# Minibinder edits against LptE

The target is the LPS-assembly lipoprotein LptE from Pseudomonadaceae.

Target sequence: MKMLSSQRGMRTLASGTLLLGLLFLTGCGFQLRGAGVDNVKLDSLQVSAEDPHSAIVREVVDTLTREQVNISSAAAYQLHISAERQESKAITYSGRATPAEMSLTSQIEYVISDRQERVLVGPETLSTERVYVNDRDNVVGSGQEAELLRREMRRDLSRQLLFRLSSLSESELRAREQALGQPQ

Starting binder sequence: LRMLIIMIQSNREQLQRDLLRVRRYMRRNAGAPRRQRRQQRRIHRRVVQQIVRTNIRNNQQYIRDELRQAQ

Predicted complex (target, then binder):
Amino acid sequence: MKMLSSQRGMRTLASGTLLLGLLFLTGCGFQLRGAGVDNVKLDSLQVSAEDPHSAIVREVVDTLTREQVNISSAAAYQLHISAERQESKAITYSGRATPAEMSLTSQIEYVISDRQERVLVGPETLSTERVYVNDRDNVVGSGQEAELLRREMRRDLSRQLLFRLSSLSESELRAREQALGQPQ
Amino acid sequence: LRMLIIMIQSNREQLQRDLLRVRRYMRRNAGAPRRQRRQQRRIHRRVVQQIVRTNIRNNQQYIRDELRQAQ
Repeated sequence: MKMLSSQRGMRTLASGTLLLGLLFLTGCGFQLRGAGVDNVKLDSLQVSAEDPHSAIVREVVDTLTREQVNISSAAAYQLHISAERQESKAITYSGRATPAEMSLTSQIEYVISDRQERVLVGPETLSTERVYVNDRDNVVGSGQEAELLRREMRRDLSRQLLFRLSSLSESELRAREQALGQPQ
Repeated sequence: LRMLIIMIQSNREQLQRDLLRVRRYMRRNAGAPRRQRRQQRRIHRRVVQQIVRTNIRNNQQYIRDELRQAQ
């Protein structure tokens, strides 16, 4: 405490904390420029689904392709996606028993397996929820809004799946294969 | 870490879009009778609270998942 700069030390500590916070917020920007590179460590995946022509499968494939994942039937590992389950619930009603507040929920389940269809990851459930106000005086507009929300929800589910895949590597999947006793 | 930041940013953009949808609804119904406006304000408050809680919950889950993967 022989430093008369104790207030300078407090300003330096406060500045350092603020600078650290700013660096945390902006310092990852350099890594974010590499979005699509190093986001998914798996070079390729086979994709299968309960409903292979569904909008959710198209969105997942599109998301994976944007992130440089090769979708190939020759891939060592398979991602399998369940059919999308959608629910719609009224949360509140107007005084005439007309829904006023709605909740949309969408879920998929996924599994990652090897070529022998042995499960390496999952089954895991991904879900997304949106709340919106039902406009009974504009039924057509409400239907169009719900459709837009369902598209956003499918994009959200696909991003959640990408996030889960980004934590996996081929070495980790190989280790899980070996733990199943494949090698003699 | 990169994907965690992307997910948090995406959730922030989703939050903004959801809040704008609710604001648009409130503007469209600003001319409604006083009793309907009071009900709409209650609904607006609950919907906004739920949207914010969902955003926080999702971000916390992504952070937990990232920490679990790190060890």

All structures and effects on binding described here come from computation, not experiment.

## 1. Tyr25Trp

Tyr25, in the binder's first helix, rests against the target's Val133 and Asp135. With tryptophan here, predicted binding is improved, and the mutant becomes the working design. Trp25 has the same partners, so its larger ring probably just covers this strand and loop more fully.

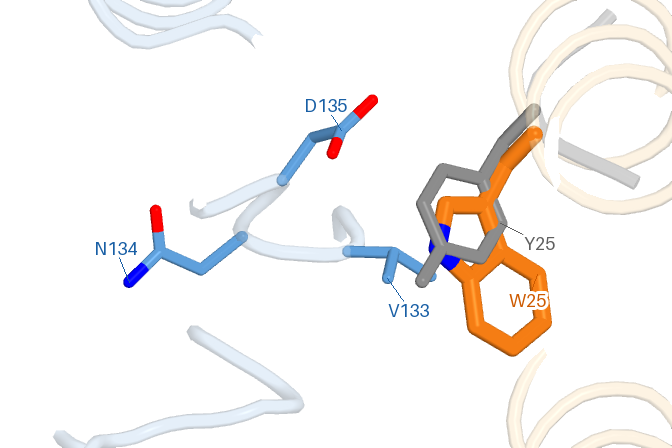
Tyr25Trp beside target Val133, Asn134 and Asp135, with the old side chain in gray, the new one in orange and target residues in blue. Dashes in these pictures mark polar contacts in a single prediction; the text counts only contacts that most of the models share.

## 2. Met7Trp/Trp25Arg

In the binder's first helix, Met7 lies against the target's Arg159, Gln160 and Phe163, while Trp25 covers its Val133 and Asp135. Predicted binding is sharply reduced. The mutant cannot be placed reliably on the target. A rigid ring may not fit where methionine does, and arginine gives up an aromatic surface, but the effects cannot be separated.

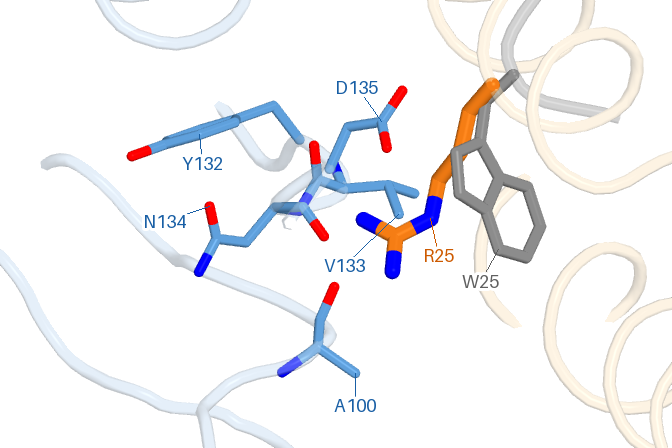
Trp25Arg, laid onto the earlier design's pose, near target Val133 and Asp135.

## 3. Gln50Arg

Gln50, in the binder's second helix, contacts the target's Val131. This edit leaves predicted binding essentially unchanged, and the working design keeps glutamine. Arg50 retains that contact, reaches the target's Ile91 and forms a salt bridge with its Glu129. However, binder Asp18 loses its salt bridge to target Arg130, which may cancel the gain.

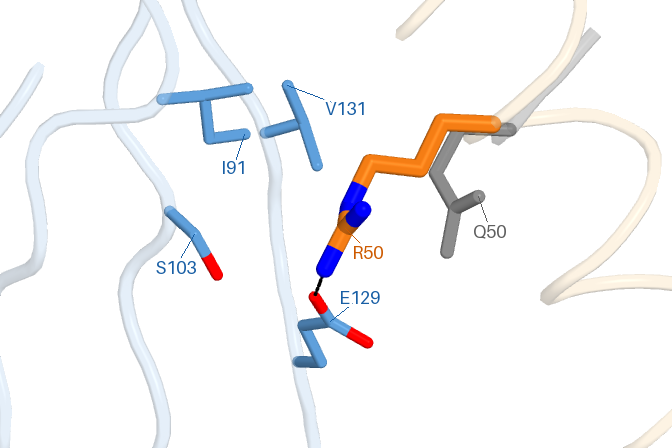
Gln50Arg with target Ile91, Ser103, Glu129 and Val131.

## 4. Arg2Asn/Glu66Asp

The binder's Arg2 only grazes target Val37 and Asn39, and its Glu66 brushes target Phe163. Predicted binding is about the same, so neither edit is kept. Asn2 has no lasting partner, Asp66 remains marginal, and binder Arg46 picks up target Thr92. Both edited positions seem to contribute little in this design.

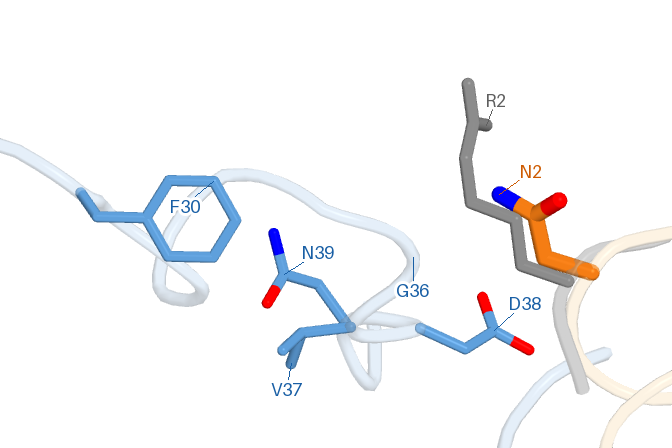
Arg2Asn near target Val37, Asp38 and Asn39.

## 5. Ile43Glu

Ile43, in the binder's second helix, leans on Glu101 in a target strand. Glutamate greatly reduces predicted binding and is discarded. No dependable binding mode emerges. The edit probably trades a nonpolar contact for repulsion between neighboring carboxylates.

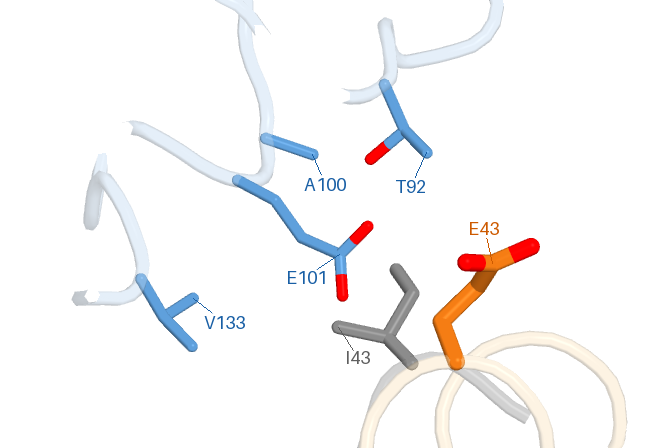
Ile43Glu, laid onto the earlier design's pose, near target Glu101 and Val133.

## 6. Ser10Asp/Tyr62Glu

The binder's Ser10 touches and hydrogen-bonds to target Arg159, and its Tyr62 sits against target Phe163. Together the edits leave predicted binding much reduced. The mutant's position on the target is uncertain. Aspartate might pair with arginine in principle, while glutamate removes an aromatic partner for the phenylalanine. That loss is a plausible cause, though neither edit is tested alone.

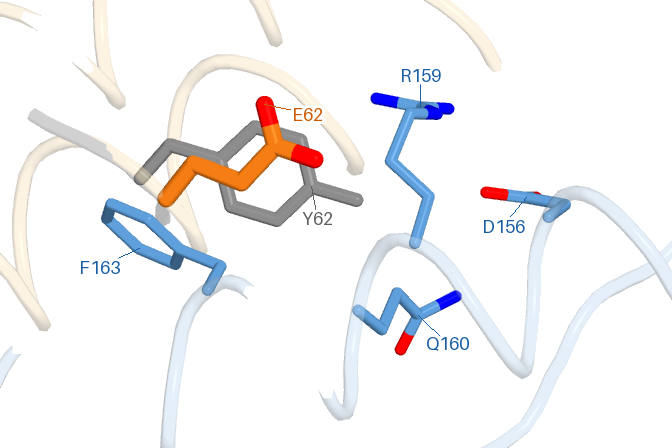
Tyr62Glu with target Asp156, Arg159, Gln160 and Phe163.

## 7. Arg28Phe

Arg28, late in the binder's first helix, forms a salt bridge with Asp135 in a target loop. Predicted binding is strongly reduced, and arginine stays. Phe28 hardly reaches the target's Asp135 and Asn138. Binder Asp18 also loses target Arg130, and binder Val47 loses target Val131. An uncharged ring likely offers this acidic spot little to replace the ion pair.

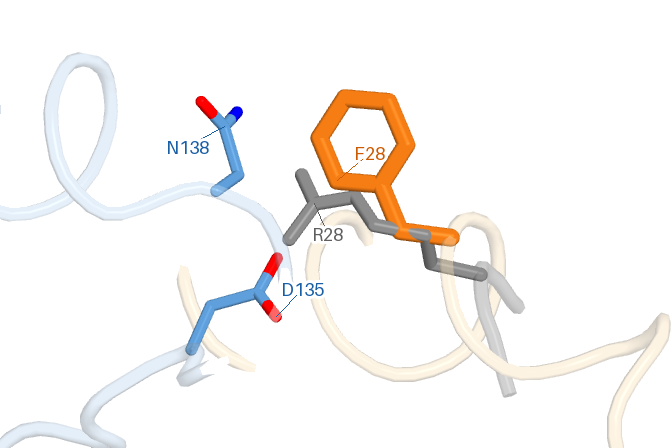
Arg28Phe beside target Asp135 and Asn138.

## 8. Arg17His

The binder's Arg17 lies along target Glu152 and makes a salt bridge with it, despite the like charge of target Arg130 nearby. Histidine brings a large reduction in predicted binding. The modelled complex is too uncertain to show new contacts. Shorter and mostly neutral, histidine probably cannot sustain the pairing with this helical glutamate.

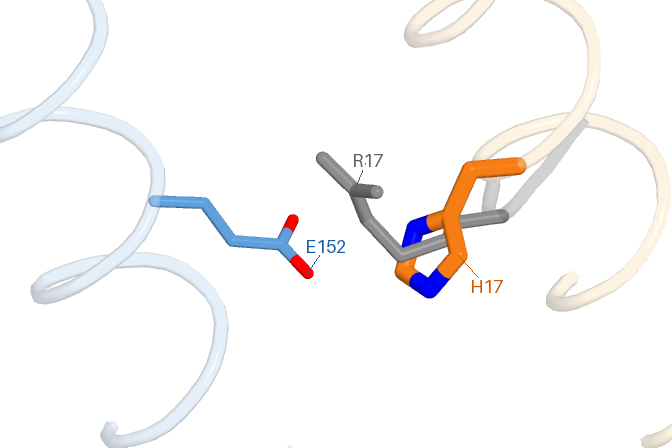
Arg17His beside target Glu152.

## 9. Val47Glu

Val47, in the binder's second helix, nestles against the target's Glu101, Val131 and Val133. Predicted binding is heavily reduced, so valine remains. The mutant finds no trustworthy placement. This strand surface likely suits a compact nonpolar side chain, whereas glutamate would put a charge against the valines and near another acid.

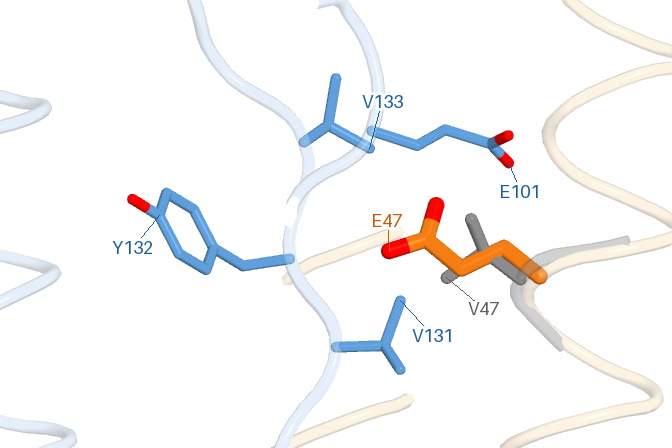
Val47Glu, laid onto the earlier design's pose, with target Glu101, Val131 and Val133.

## 10. Trp25Phe/Val47Arg

The binder's Trp25 and Val47 share the target's Val133, with Trp25 also touching its Asp135 and Val47 its Glu101 and Val131. For this pair, predicted binding is far reduced. No reliable arrangement results. Arginine could complement Glu101, but may be too long and polar for the valine's place. The smaller ring at binder position 25 could also be responsible.

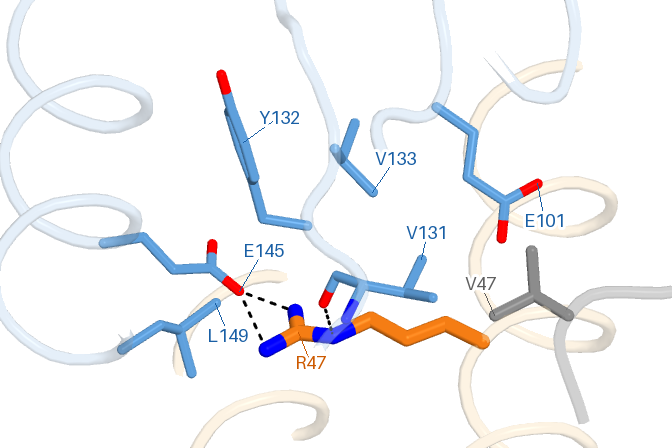
Val47Arg with target Glu101, Val131, Val133, Glu145 and Leu149.

## 11. Asp65Val

Asp65, toward the end of the binder's second helix, sits against the target's Phe163. Valine greatly improves predicted binding, and this mutant is the new working design. Val65 touches both Phe163 and Arg164 on the target, although binder Val47 slips off target Val131. A nonpolar side chain probably suits the phenyl ring and the arginine's hydrocarbon stem better than a carboxylate, which is costly to shield from water.

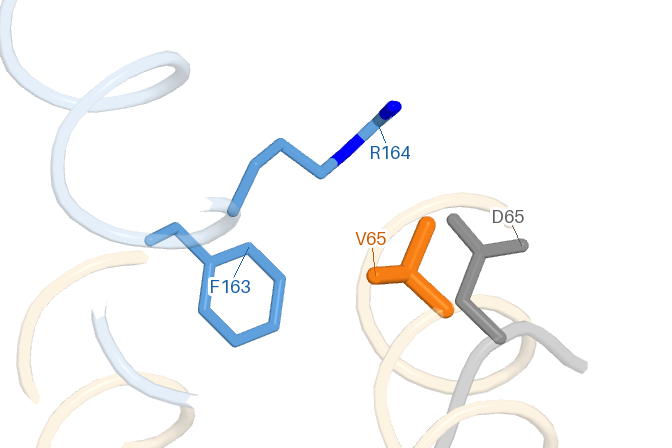
Asp65Val against target Phe163 and Arg164.

## 12. Met7Gln

The binder's Met7 fits against Arg159, Gln160 and Phe163 on a target helix. With glutamine, predicted binding is severely reduced, and the edit is dropped. The mutant has no well-defined position on the target. Glutamine is close to methionine in length, so the likely problem is a polar amide where a flexible, hydrophobic side chain belongs.

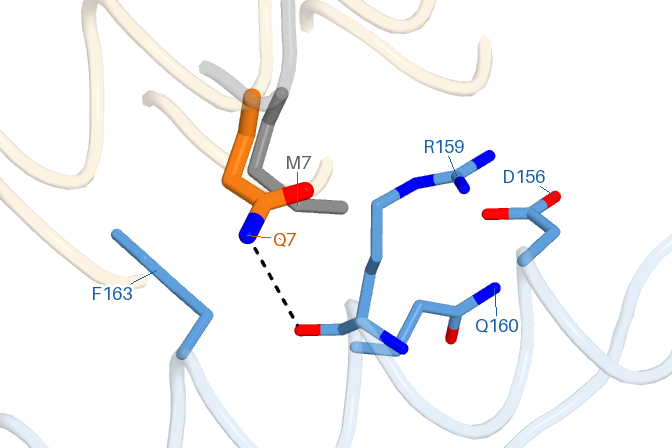
Met7Gln with target Asp156, Arg159, Gln160 and Phe163.

## 13. Arg46Met

Arg46, in the binder's second helix, makes a salt bridge with target Glu101. The result is a steep reduction in predicted binding, so arginine is retained. Met46 rests on target Thr92 instead. Elsewhere, binder Arg17 no longer lies snugly on target Glu152, and binder Arg17 and Arg21 both move away from target Arg130. The lost ion pair probably outweighs any relief from those like charges.

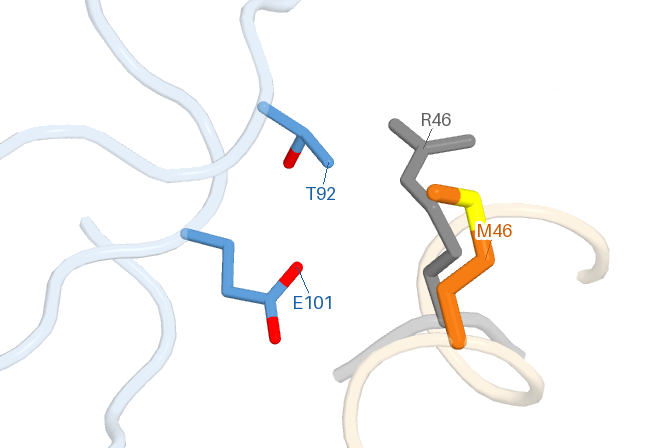
Arg46Met near target Thr92 and Glu101.

## 14. Gln61Pro

Gln61, within the binder's second helix, has only a glancing contact with target Arg164. Predicted binding is reduced by a wide margin. No credible complex is modelled. So slight a contact does not explain the loss. More likely, proline, which lacks a backbone amide hydrogen, distorts the helix carrying the binder's Tyr62 and Val65.

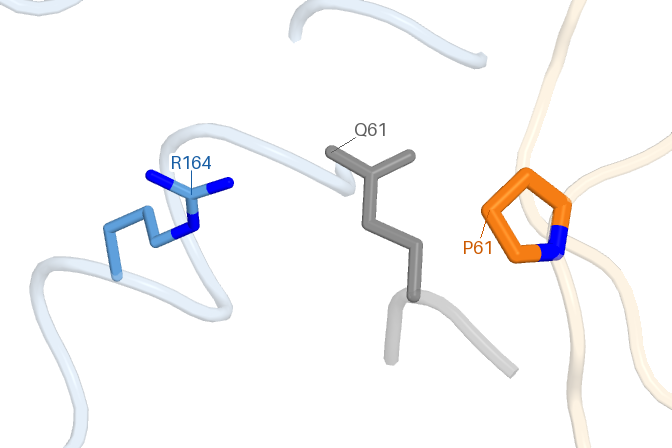
Gln61Pro, laid onto the earlier design's pose, near target Arg164.

## 15. Arg28Trp

The binder's Arg28 is paired with the charge of target Asp135. Tryptophan leaves predicted binding greatly reduced and is not adopted. Trp28 leans on target Glu145, and binder Trp25 loses its contact with Asp135. Binder Gln14 gains a hydrogen bond to target Arg130, from which binder Arg21 withdraws. As with phenylalanine, ring contacts seem a poor substitute for the salt bridge.

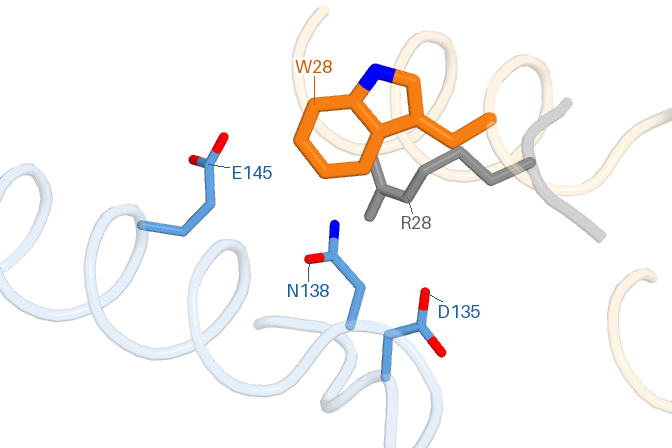
Arg28Trp with target Asp135, Asn138 and Glu145.

## 16. Met7Gln/Ser10Tyr

The binder's Met7 contacts target Arg159, Gln160 and Phe163, and its Ser10 hydrogen-bonds to the same arginine. Predicted binding is very much reduced, and the working design stands. Gln7 touches Phe163 and hydrogen-bonds to Arg159, while Tyr10 spreads over the target's Arg155, Asp156 and Arg159. Binder Leu4 loses Phe163. Since Met7Gln is damaging alone, the tyrosine evidently does not make up for it, though its own effect is unclear.

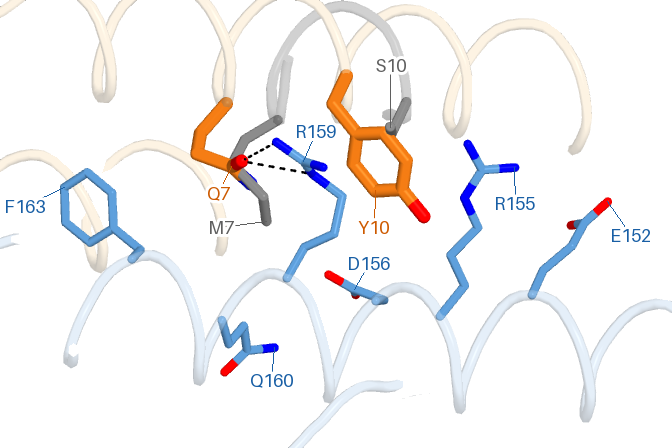
Met7Gln/Ser10Tyr along target Arg155, Asp156, Arg159, Gln160 and Phe163.

## 17. Thr54Ile/Glu66Gly

In the binder's second helix, Thr54 skims target Glu129 and Glu66 skims target Phe163. Predicted binding is improved, and both edits enter the working design. Ile54 settles onto the target's Glu129 and Val131, while Gly66 stays peripheral. Binder Val47 regains Val131, and binder Arg2 now rests on target Val37. Better nonpolar coverage by isoleucine is a reasonable explanation, but neither edit can be credited separately.

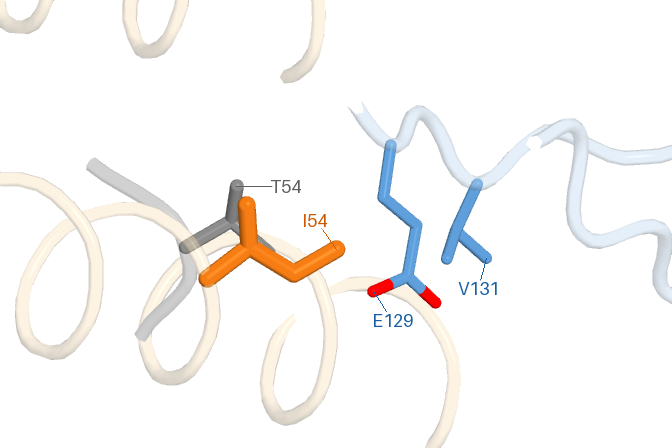
Thr54Ile against target Glu129 and Val131.

## The resulting design

The best design overall carries Tyr25Trp/Thr54Ile/Asp65Val/Glu66Gly. Its predicted binding is greatly improved over the start, and its interface is modelled with confidence.

Final binder sequence: LRMLIIMIQSNREQLQRDLLRVRRWMRRNAGAPRRQRRQQRRIHRRVVQQIVRINIRNNQQYIRVGLRQAQ

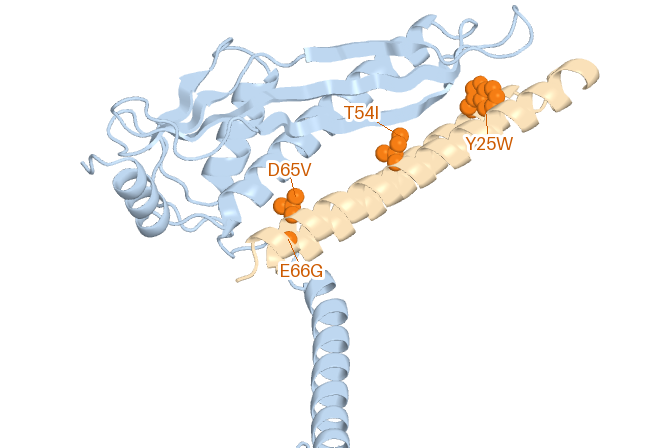
The whole final complex, with the target in pale blue, the binder in pale orange and side chains that differ from the start as orange spheres.

## What this target wants from a binder

The predictions favor nonpolar coverage of two target surfaces. Around the helical Phe163, they favor methionine at binder position 7 and valine at 65, with Tyr62 alongside. On the strand bearing Val131 and Val133, they favor tryptophan over tyrosine at binder position 25 and compact hydrophobic side chains at 43 and 47. Isoleucine at 54 probably extends this coverage, though it is tested only together with Glu66Gly.

They also favor arginines facing the target's acids: binder Arg17 with Glu152, Arg28 with Asp135 and Arg46 with Glu101. The neutral or mostly neutral replacements tried there all greatly reduce predicted binding. A further salt bridge from binder position 50 brings no net gain.

The predictions argue against glutamine at binder position 7, glutamate at 43 or 47, aromatic rings at 28 and proline at 61. Binder positions 2 and 66 appear more tolerant of change.